The target is ubiquitin-related modifier 1 from leotiomyceta, with this sequence: MSAITETMGPRVVTLKVELAGGLDILFDGKPQLEVAVAASSVNDDGAPSIRMSELITHLSEEVMTDSRKDLFVLDGSIRPGIMVLINEVDWELEGEEECVLVSGDEVLFVSTLHGG

Our starting design is a minibinder of 79 residues: HLSPKGRRLAREAERIKADYRAGLARASADYFRRVRELKERGGASDEEFQRAERIFIEDFVGLRAEFRRRMRPVEEEAR

A model of the two together, with the target as the first chain:
């Protein structure tokens, strides 16, 4: 018998990421991604969590295949012409970069033709 | 701590936010429904998917502009 105690790996936050308005080109043409990110904290309910800023960094640094990083992140923040929905709510209403994400959350990034 | 005026403005702001949330939820649901229908047909062109996306983007941009337009006077009066 191998181990009788399951070792819990690092806690992760698993998110559904949607990319619209041409952003999928930056991610190997994939308009939908499932992303697992190591949790950095816990939310008020004790669930493993990350902030939106951490998801954005992860997508830009570890998931994006296109070298033109400034089409997604500019000066450390999401490019101004990109709109963001978290669970179908504009992130402007949810705290933007500071919004807390937990497993099962859905994030949609939309690039606009006019820069936002 | 809020005055009667402050409570009225807070209720108006929450009403405007609720309208925006509802509009985006509808636009998102419409978009995902259109995409599902296109996938289920099994012959949909790239142009049909792009049209569904463009409709959603235009809806989102318009809803956000209207939300900001309605919120501005509430924020200005609250000062």
């Amino acid at each position: 018998m191998s181990a009788i105690t399951e070792t819990m790996g690092p806690r992760v936050v698993t998110l559904k990421v949607e990319l619209a308005g041409g952003l999928d080109i930056l991610f190997d043409g994939k308009p939908q991604l499932e992303v697992a990110v190591a949790a950095s904290s816990v939310n008020d309910d004790g669930a493993p969590s990350i902030r939106m800023s951490e998801l954005i960094t992860h997508l830009s640094e570890e998931v994006m295949t296109d070298s033109r990083k400034d089409l997604f992140v500019l000066d450390g923040s999401i490019r101004p012409g990109i709109m963001v929905l978290i669970n179908e709510v504009d992130w402007e209403l949810e705290g933007e970069e500071e919004c807390v994400l937990v497993s099962g959350d859905e994030v949609l990034f939309v690039s606009t033709l006019h820069g936002g | 701590h809020l005055s009667p005026k402050g409570r009225r403005l807070a209720r108006e702001a929450e009403r405007i936010k609720a309208d925006y949330r509802a509009g985006l939820a509808r636009a998102s649901a419409d978009y995902f429904r259109r995409v599902r229908e296109l996938k289920e047909r099994g012959g949909a062109s790239d142009e049909e998917f792009q049209r569904a996306e463009r409709i959603f983007i235009e809806d989102f941009v318009g809803l956000r502009a209207e939300f900001r337009r309605r919120m501005r006077p509430v924020e200005e009066e609250a000062r």

Every structure here is a prediction, and every outcome comes from comparing computed interfaces, with nothing measured.

We begin with a double substitution in the binder's second helix, E53→Q + R64→W, and get a far poorer predicted binder. In the starting design, E53 rests against the target's A20 and hydrogen-bonds to the backbone of G21, while R64 lies on the target's M83. The variant cannot be placed reliably on the target, so we have no new contacts to read, and this pair alone cannot tell us which substitution matters. The starting design remains the incumbent, our best so far.

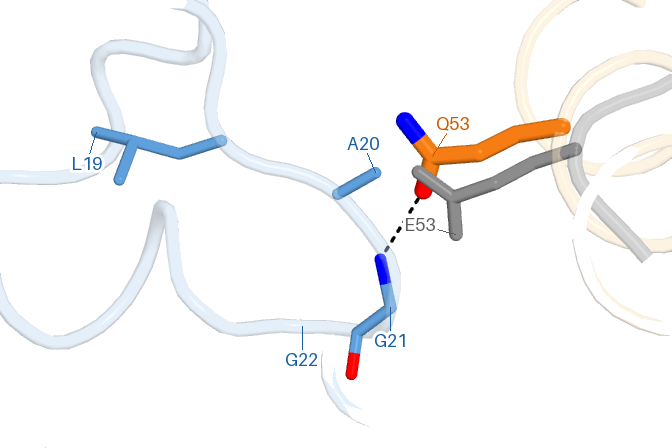
E53→Q beside target residues L19, A20, G21 and G22, with the old side chain in gray, the new one in orange and the target's residues in blue. Only one of the repeated predictions is pictured each time, with dashes for its possible hydrogen bonds; the description keeps to bonds found in a majority of the models.

Next comes R64→K + R68→Y, which is predicted to bind better. Where R64 lay on the target's M83, K64 forms salt bridges with its D90 and E92. Position 68 gives up its own salt bridge to E92, but the tyrosine hydrogen-bonds to that glutamate and leans against it. Plausibly the two share the work at this acidic patch, although we cannot separate their contributions. Both go forward in the new incumbent.

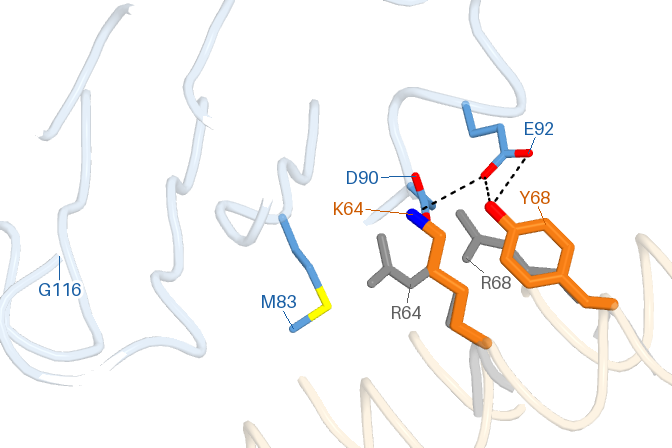
R64→K + R68→Y with target residues M83, D90, E92 and G116.

On that background, F60→L outperforms the incumbent in silico. The phenylalanine, midway along the second helix, touches the target's M83, L85 and D90. Leucine keeps M83 and L85 and exchanges the charged D90 for V110, so its partners are now all nonpolar. A smaller, branched side chain seems to fit this hydrophobic face of the target's strands more comfortably. We keep L60.

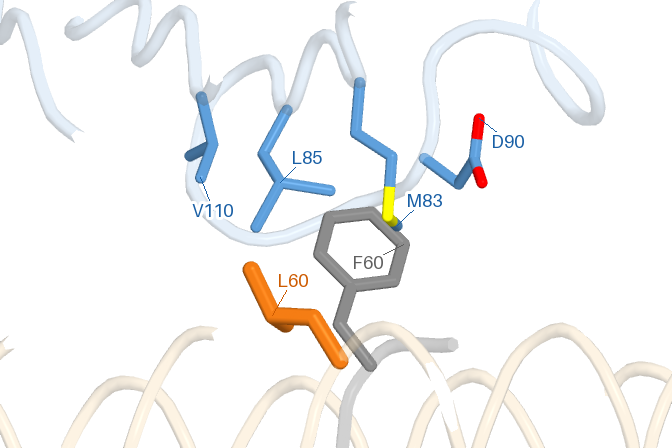
F60→L among target residues M83, L85, D90 and V110.

Over on the first helix, F32→K is expected to enhance affinity. The phenylalanine only grazes the target's E18 and E88, whereas the lysine makes a salt bridge with E88. The likely gain comes from giving an acidic neighborhood a positive partner in place of an underused aromatic ring. K32 joins the incumbent.

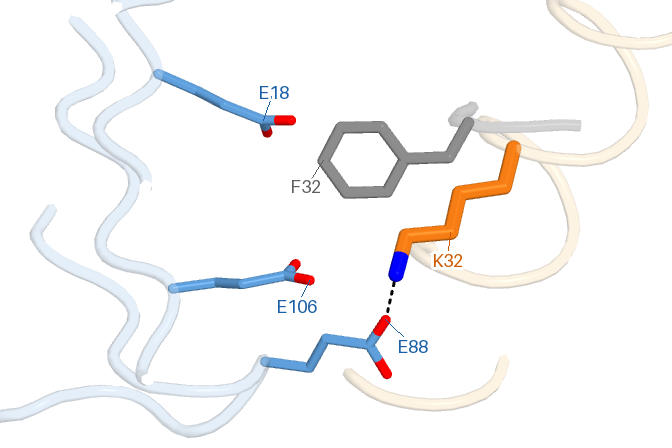
F32→K near the target's E18, E88 and E106.

Now take L60→K, which is predicted to be severely damaging. Leucine sits against the target's M83, L85 and V110, and with lysine there, no dependable model of the complex emerges. Burying a charge among nonpolar side chains means stripping away its water with little in return, which is probably the trouble here. Leucine stays.

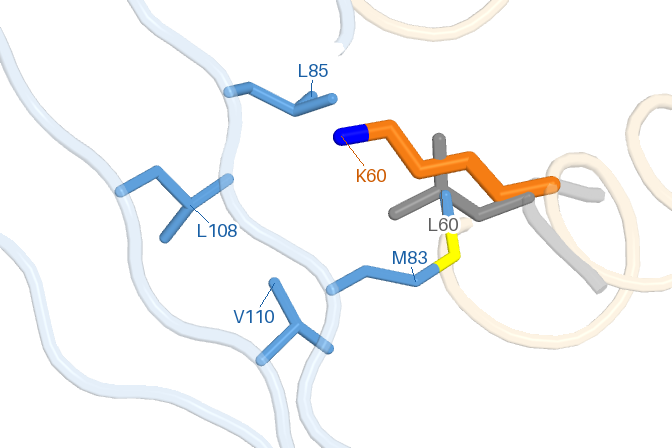
L60→K, overlaid on the earlier design's pose, with target residues M83, L85, L108 and V110.

With S28→K, the design is predicted to bind worse. This serine in the first helix lies against the target's E88. Lysine preserves that contact and adds salt bridges to the target's E18 and E106, while the binder's L24 picks up the target's L85. These apparent gains do not explain the result, and they warn us against judging a design by its salt bridges. We keep the serine.

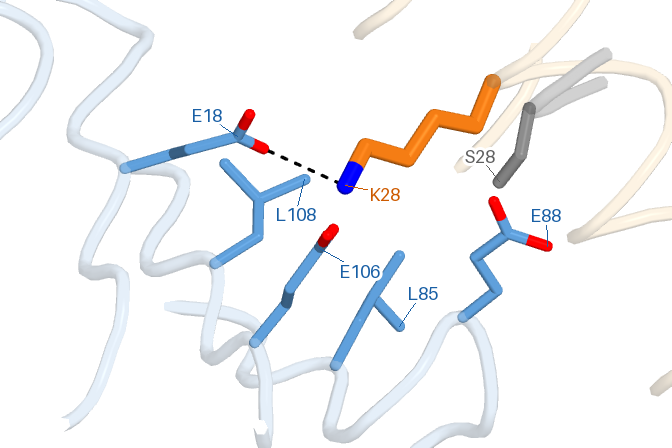
S28→K with the target's E18, L85, E88, E106 and L108.

Back on the second helix, I57→T underperforms in silico. Isoleucine spans the target's V110 and T112, while the shorter, more polar threonine reaches only V110. The binder's L24 again gains the target's L85, but that apparently does not make up for the lost hydrophobic coverage. The incumbent holds.

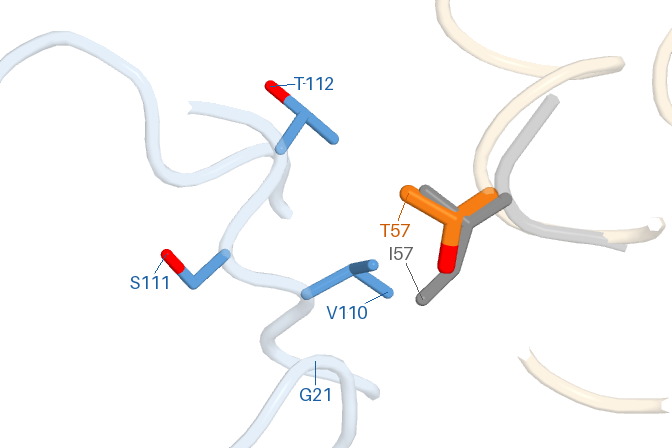
I57→T alongside target residues G21, V110, S111 and T112.

One position along, E58→R is predicted to be tolerated, with essentially no change. Neither glutamate nor arginine makes a lasting contact with the target, which is presumably why the charge can be reversed. Here too the binder's L24 meets the target's L85, so that contact is no sign of improvement in itself. The substitution is not carried forward.

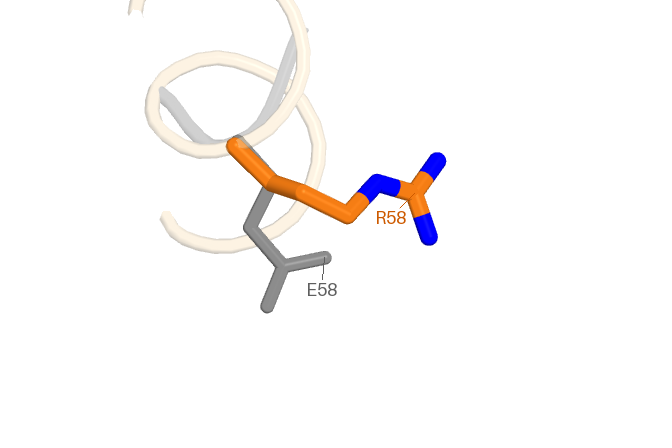
E58→R, with no target residue near enough to be drawn.

The design with K32→R comes out level with the incumbent in silico. Arginine makes a salt bridge to the target's E88, just as lysine does. Taken with the earlier phenylalanine, this suggests that positive charge matters more here than the shape of the group carrying it. K32 remains.

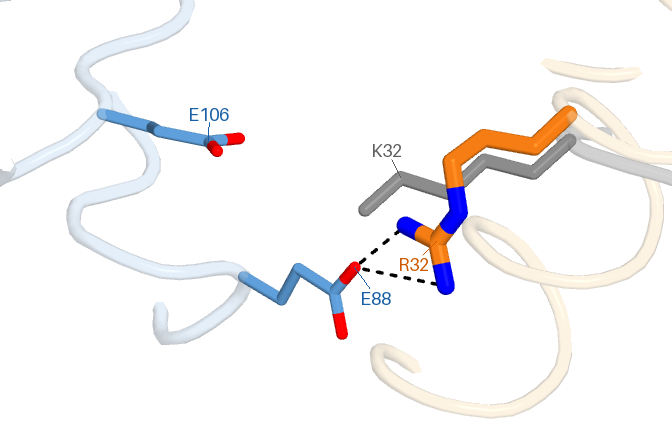
K32→R next to the target's E88 and E106.

Now E53→Q on its own leaves predicted binding about the same. In the incumbent, E53 rests on the target's A20. Glutamine does likewise and also hydrogen-bonds to the backbone of G21, so the negative charge appears dispensable. This points toward R64→W as the problem in our opening pair, though the background has since changed and tryptophan has not been tested alone. We stay with E53.

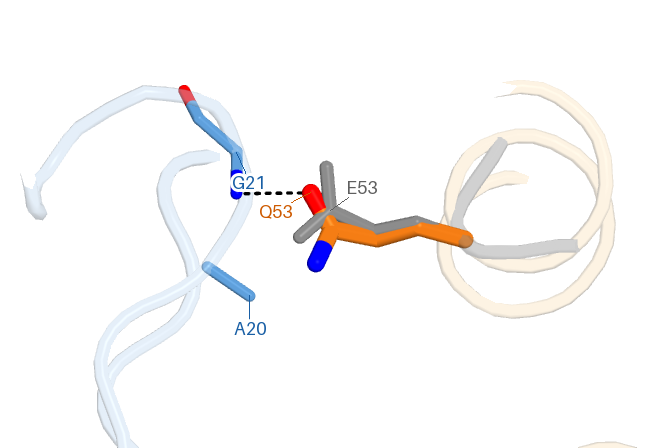
E53→Q beside the target's A20 and G21.

The substitution F56→I is expected to reduce affinity. From the second helix, phenylalanine reaches L108 on a target strand, but isoleucine finds no consistent partner. Both are hydrophobic, so the difference is probably one of reach and shape, with the ring crossing a gap that the shorter side chain cannot. F56 is retained.

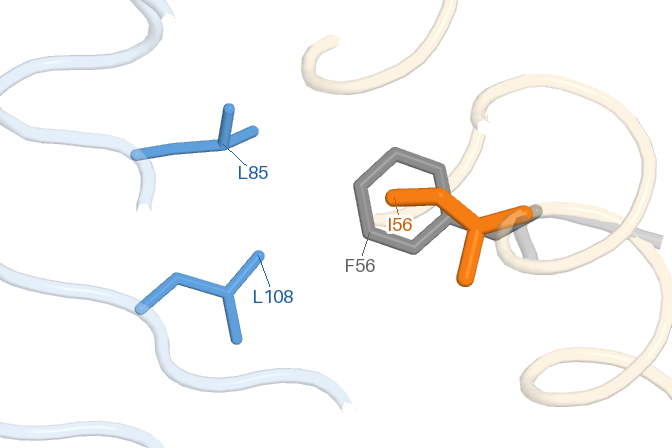
F56→I with target residues L85 and L108.

Changing both helices at once, S28→R + I57→H gives a much poorer predicted binder. Arginine keeps serine's contact with the target's E88 and forms salt bridges with E18 and E88. Histidine holds on to the target's V110 but touches A20 in place of T112, and the binder's E53 loses its own contact with A20. The polar ring may be disturbing this end of the interface, yet a long basic residue at 28 has already fared badly alone, so either substitution could contribute. Neither is kept.

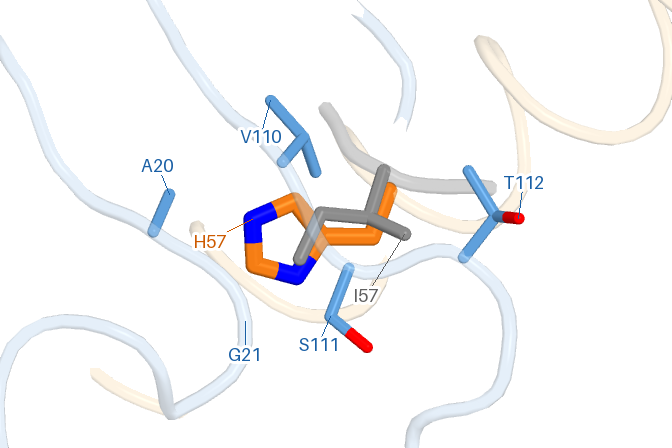
I57→H among the target's A20, G21, V110, S111 and T112.

With E53→D, the design underperforms the incumbent in silico. Aspartate has the same charge but is one methylene shorter, and instead of resting on the target's A20 it merely brushes G21. Since glutamine is tolerated, length looks more important than charge at this position. The glutamate stays.

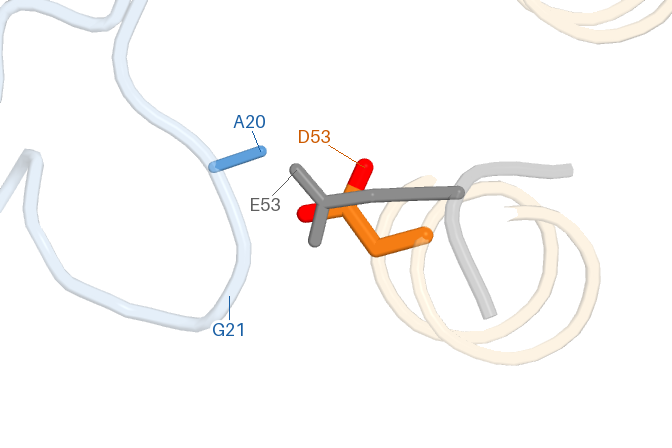
E53→D near target residues A20 and G21.

The design carrying L60→E is predicted to bind far worse. Leucine's fit against the target's M83, L85 and V110 gives way to a complex too uncertain to interpret. As with lysine, the likely cost is a charge on a hydrophobic surface, and the target's nearby D90 may add repulsion. The incumbent is unchanged.

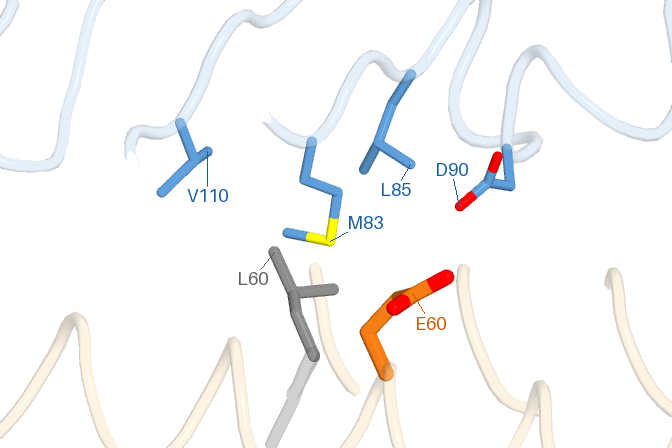
L60→E with the target's M83, L85, D90 and V110.

In the first helix, Y20→H is predicted to be damaging. Like tyrosine, histidine hydrogen-bonds to the target's D90 and lies against D90 and L93. Nearby, the binder's L24 shifts from the target's V89 to L85. The contacts offer no clear explanation, though a smaller, more polar ring may cover the same partners less well. We keep Y20.

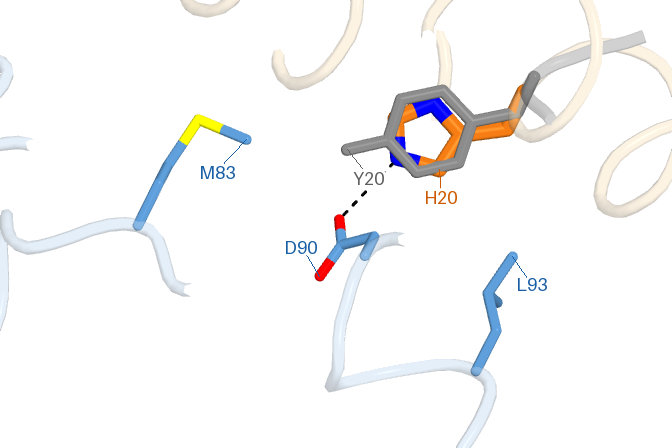
Y20→H beside target residues M83, D90 and L93.

Then L60→Q is expected to reduce affinity sharply. Glutamine retains the target's M83 but loses L85 and V110, and the binder's L24 comes away from the target's V89. Because glutamine is neutral, this suggests that the patch disfavors polar side chains even when they carry no charge. Leucine keeps its place.

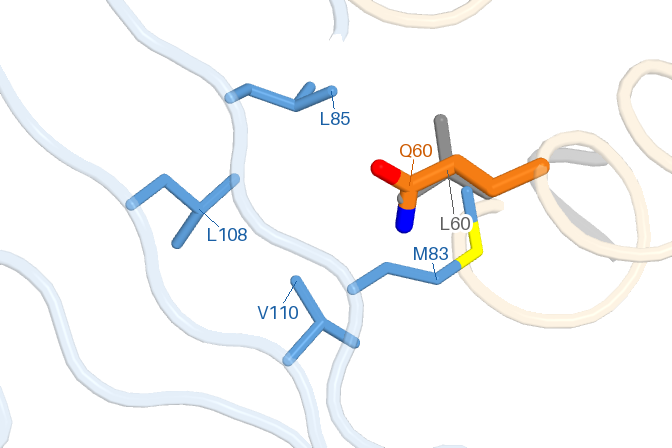
L60→Q among the target's M83, L85, L108 and V110.

The best design overall therefore carries F32→K + F60→L + R64→K + R68→Y. It is a far better predicted binder than the start, and its interface is modelled with confidence. Here is its sequence: HLSPKGRRLAREAERIKADYRAGLARASADYKRRVRELKERGGASDEEFQRAERIFIEDLVGLKAEFYRRMRPVEEEAR

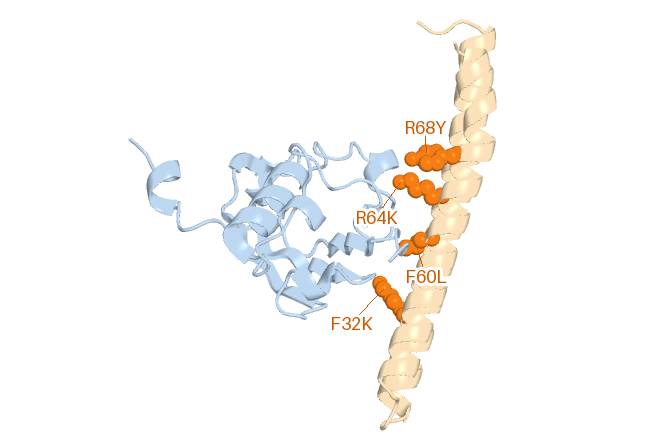
The whole final complex, with the target in pale blue, the binder in pale orange and the side chains that differ from the start as orange spheres.

So what does this target want from a binder? The predictions favor a hydrophobic face on the second helix, fitted to the target's strands. Position 60 is especially sensitive: against the target's M83, L85 and V110, leucine does better than phenylalanine and far better than lysine, glutamate or glutamine. Beside it, they favor an aromatic F56 that reaches the target's L108, and a nonpolar I57 that covers its V110 and T112. Position 53 appears to need the length of glutamate or glutamine to meet the target's A20.

Along the target's acidic stretch, the predictions favor well-placed positive charges and hydrogen bonds. That means lysine or arginine at 32 for the target's E88, K64 together with Y68 for its D90 and E92, and tyrosine over histidine at 20 for its D90 and L93. The binder's K17, R21 and F67 also lie against L93, and R21 pairs with the target's E94, though these positions are untested.

What the predictions argue against is polarity at 60, shorter side chains at 53, 56 or 57, and replacing the small serine at 28 with a long basic residue, even when it brings new salt bridges.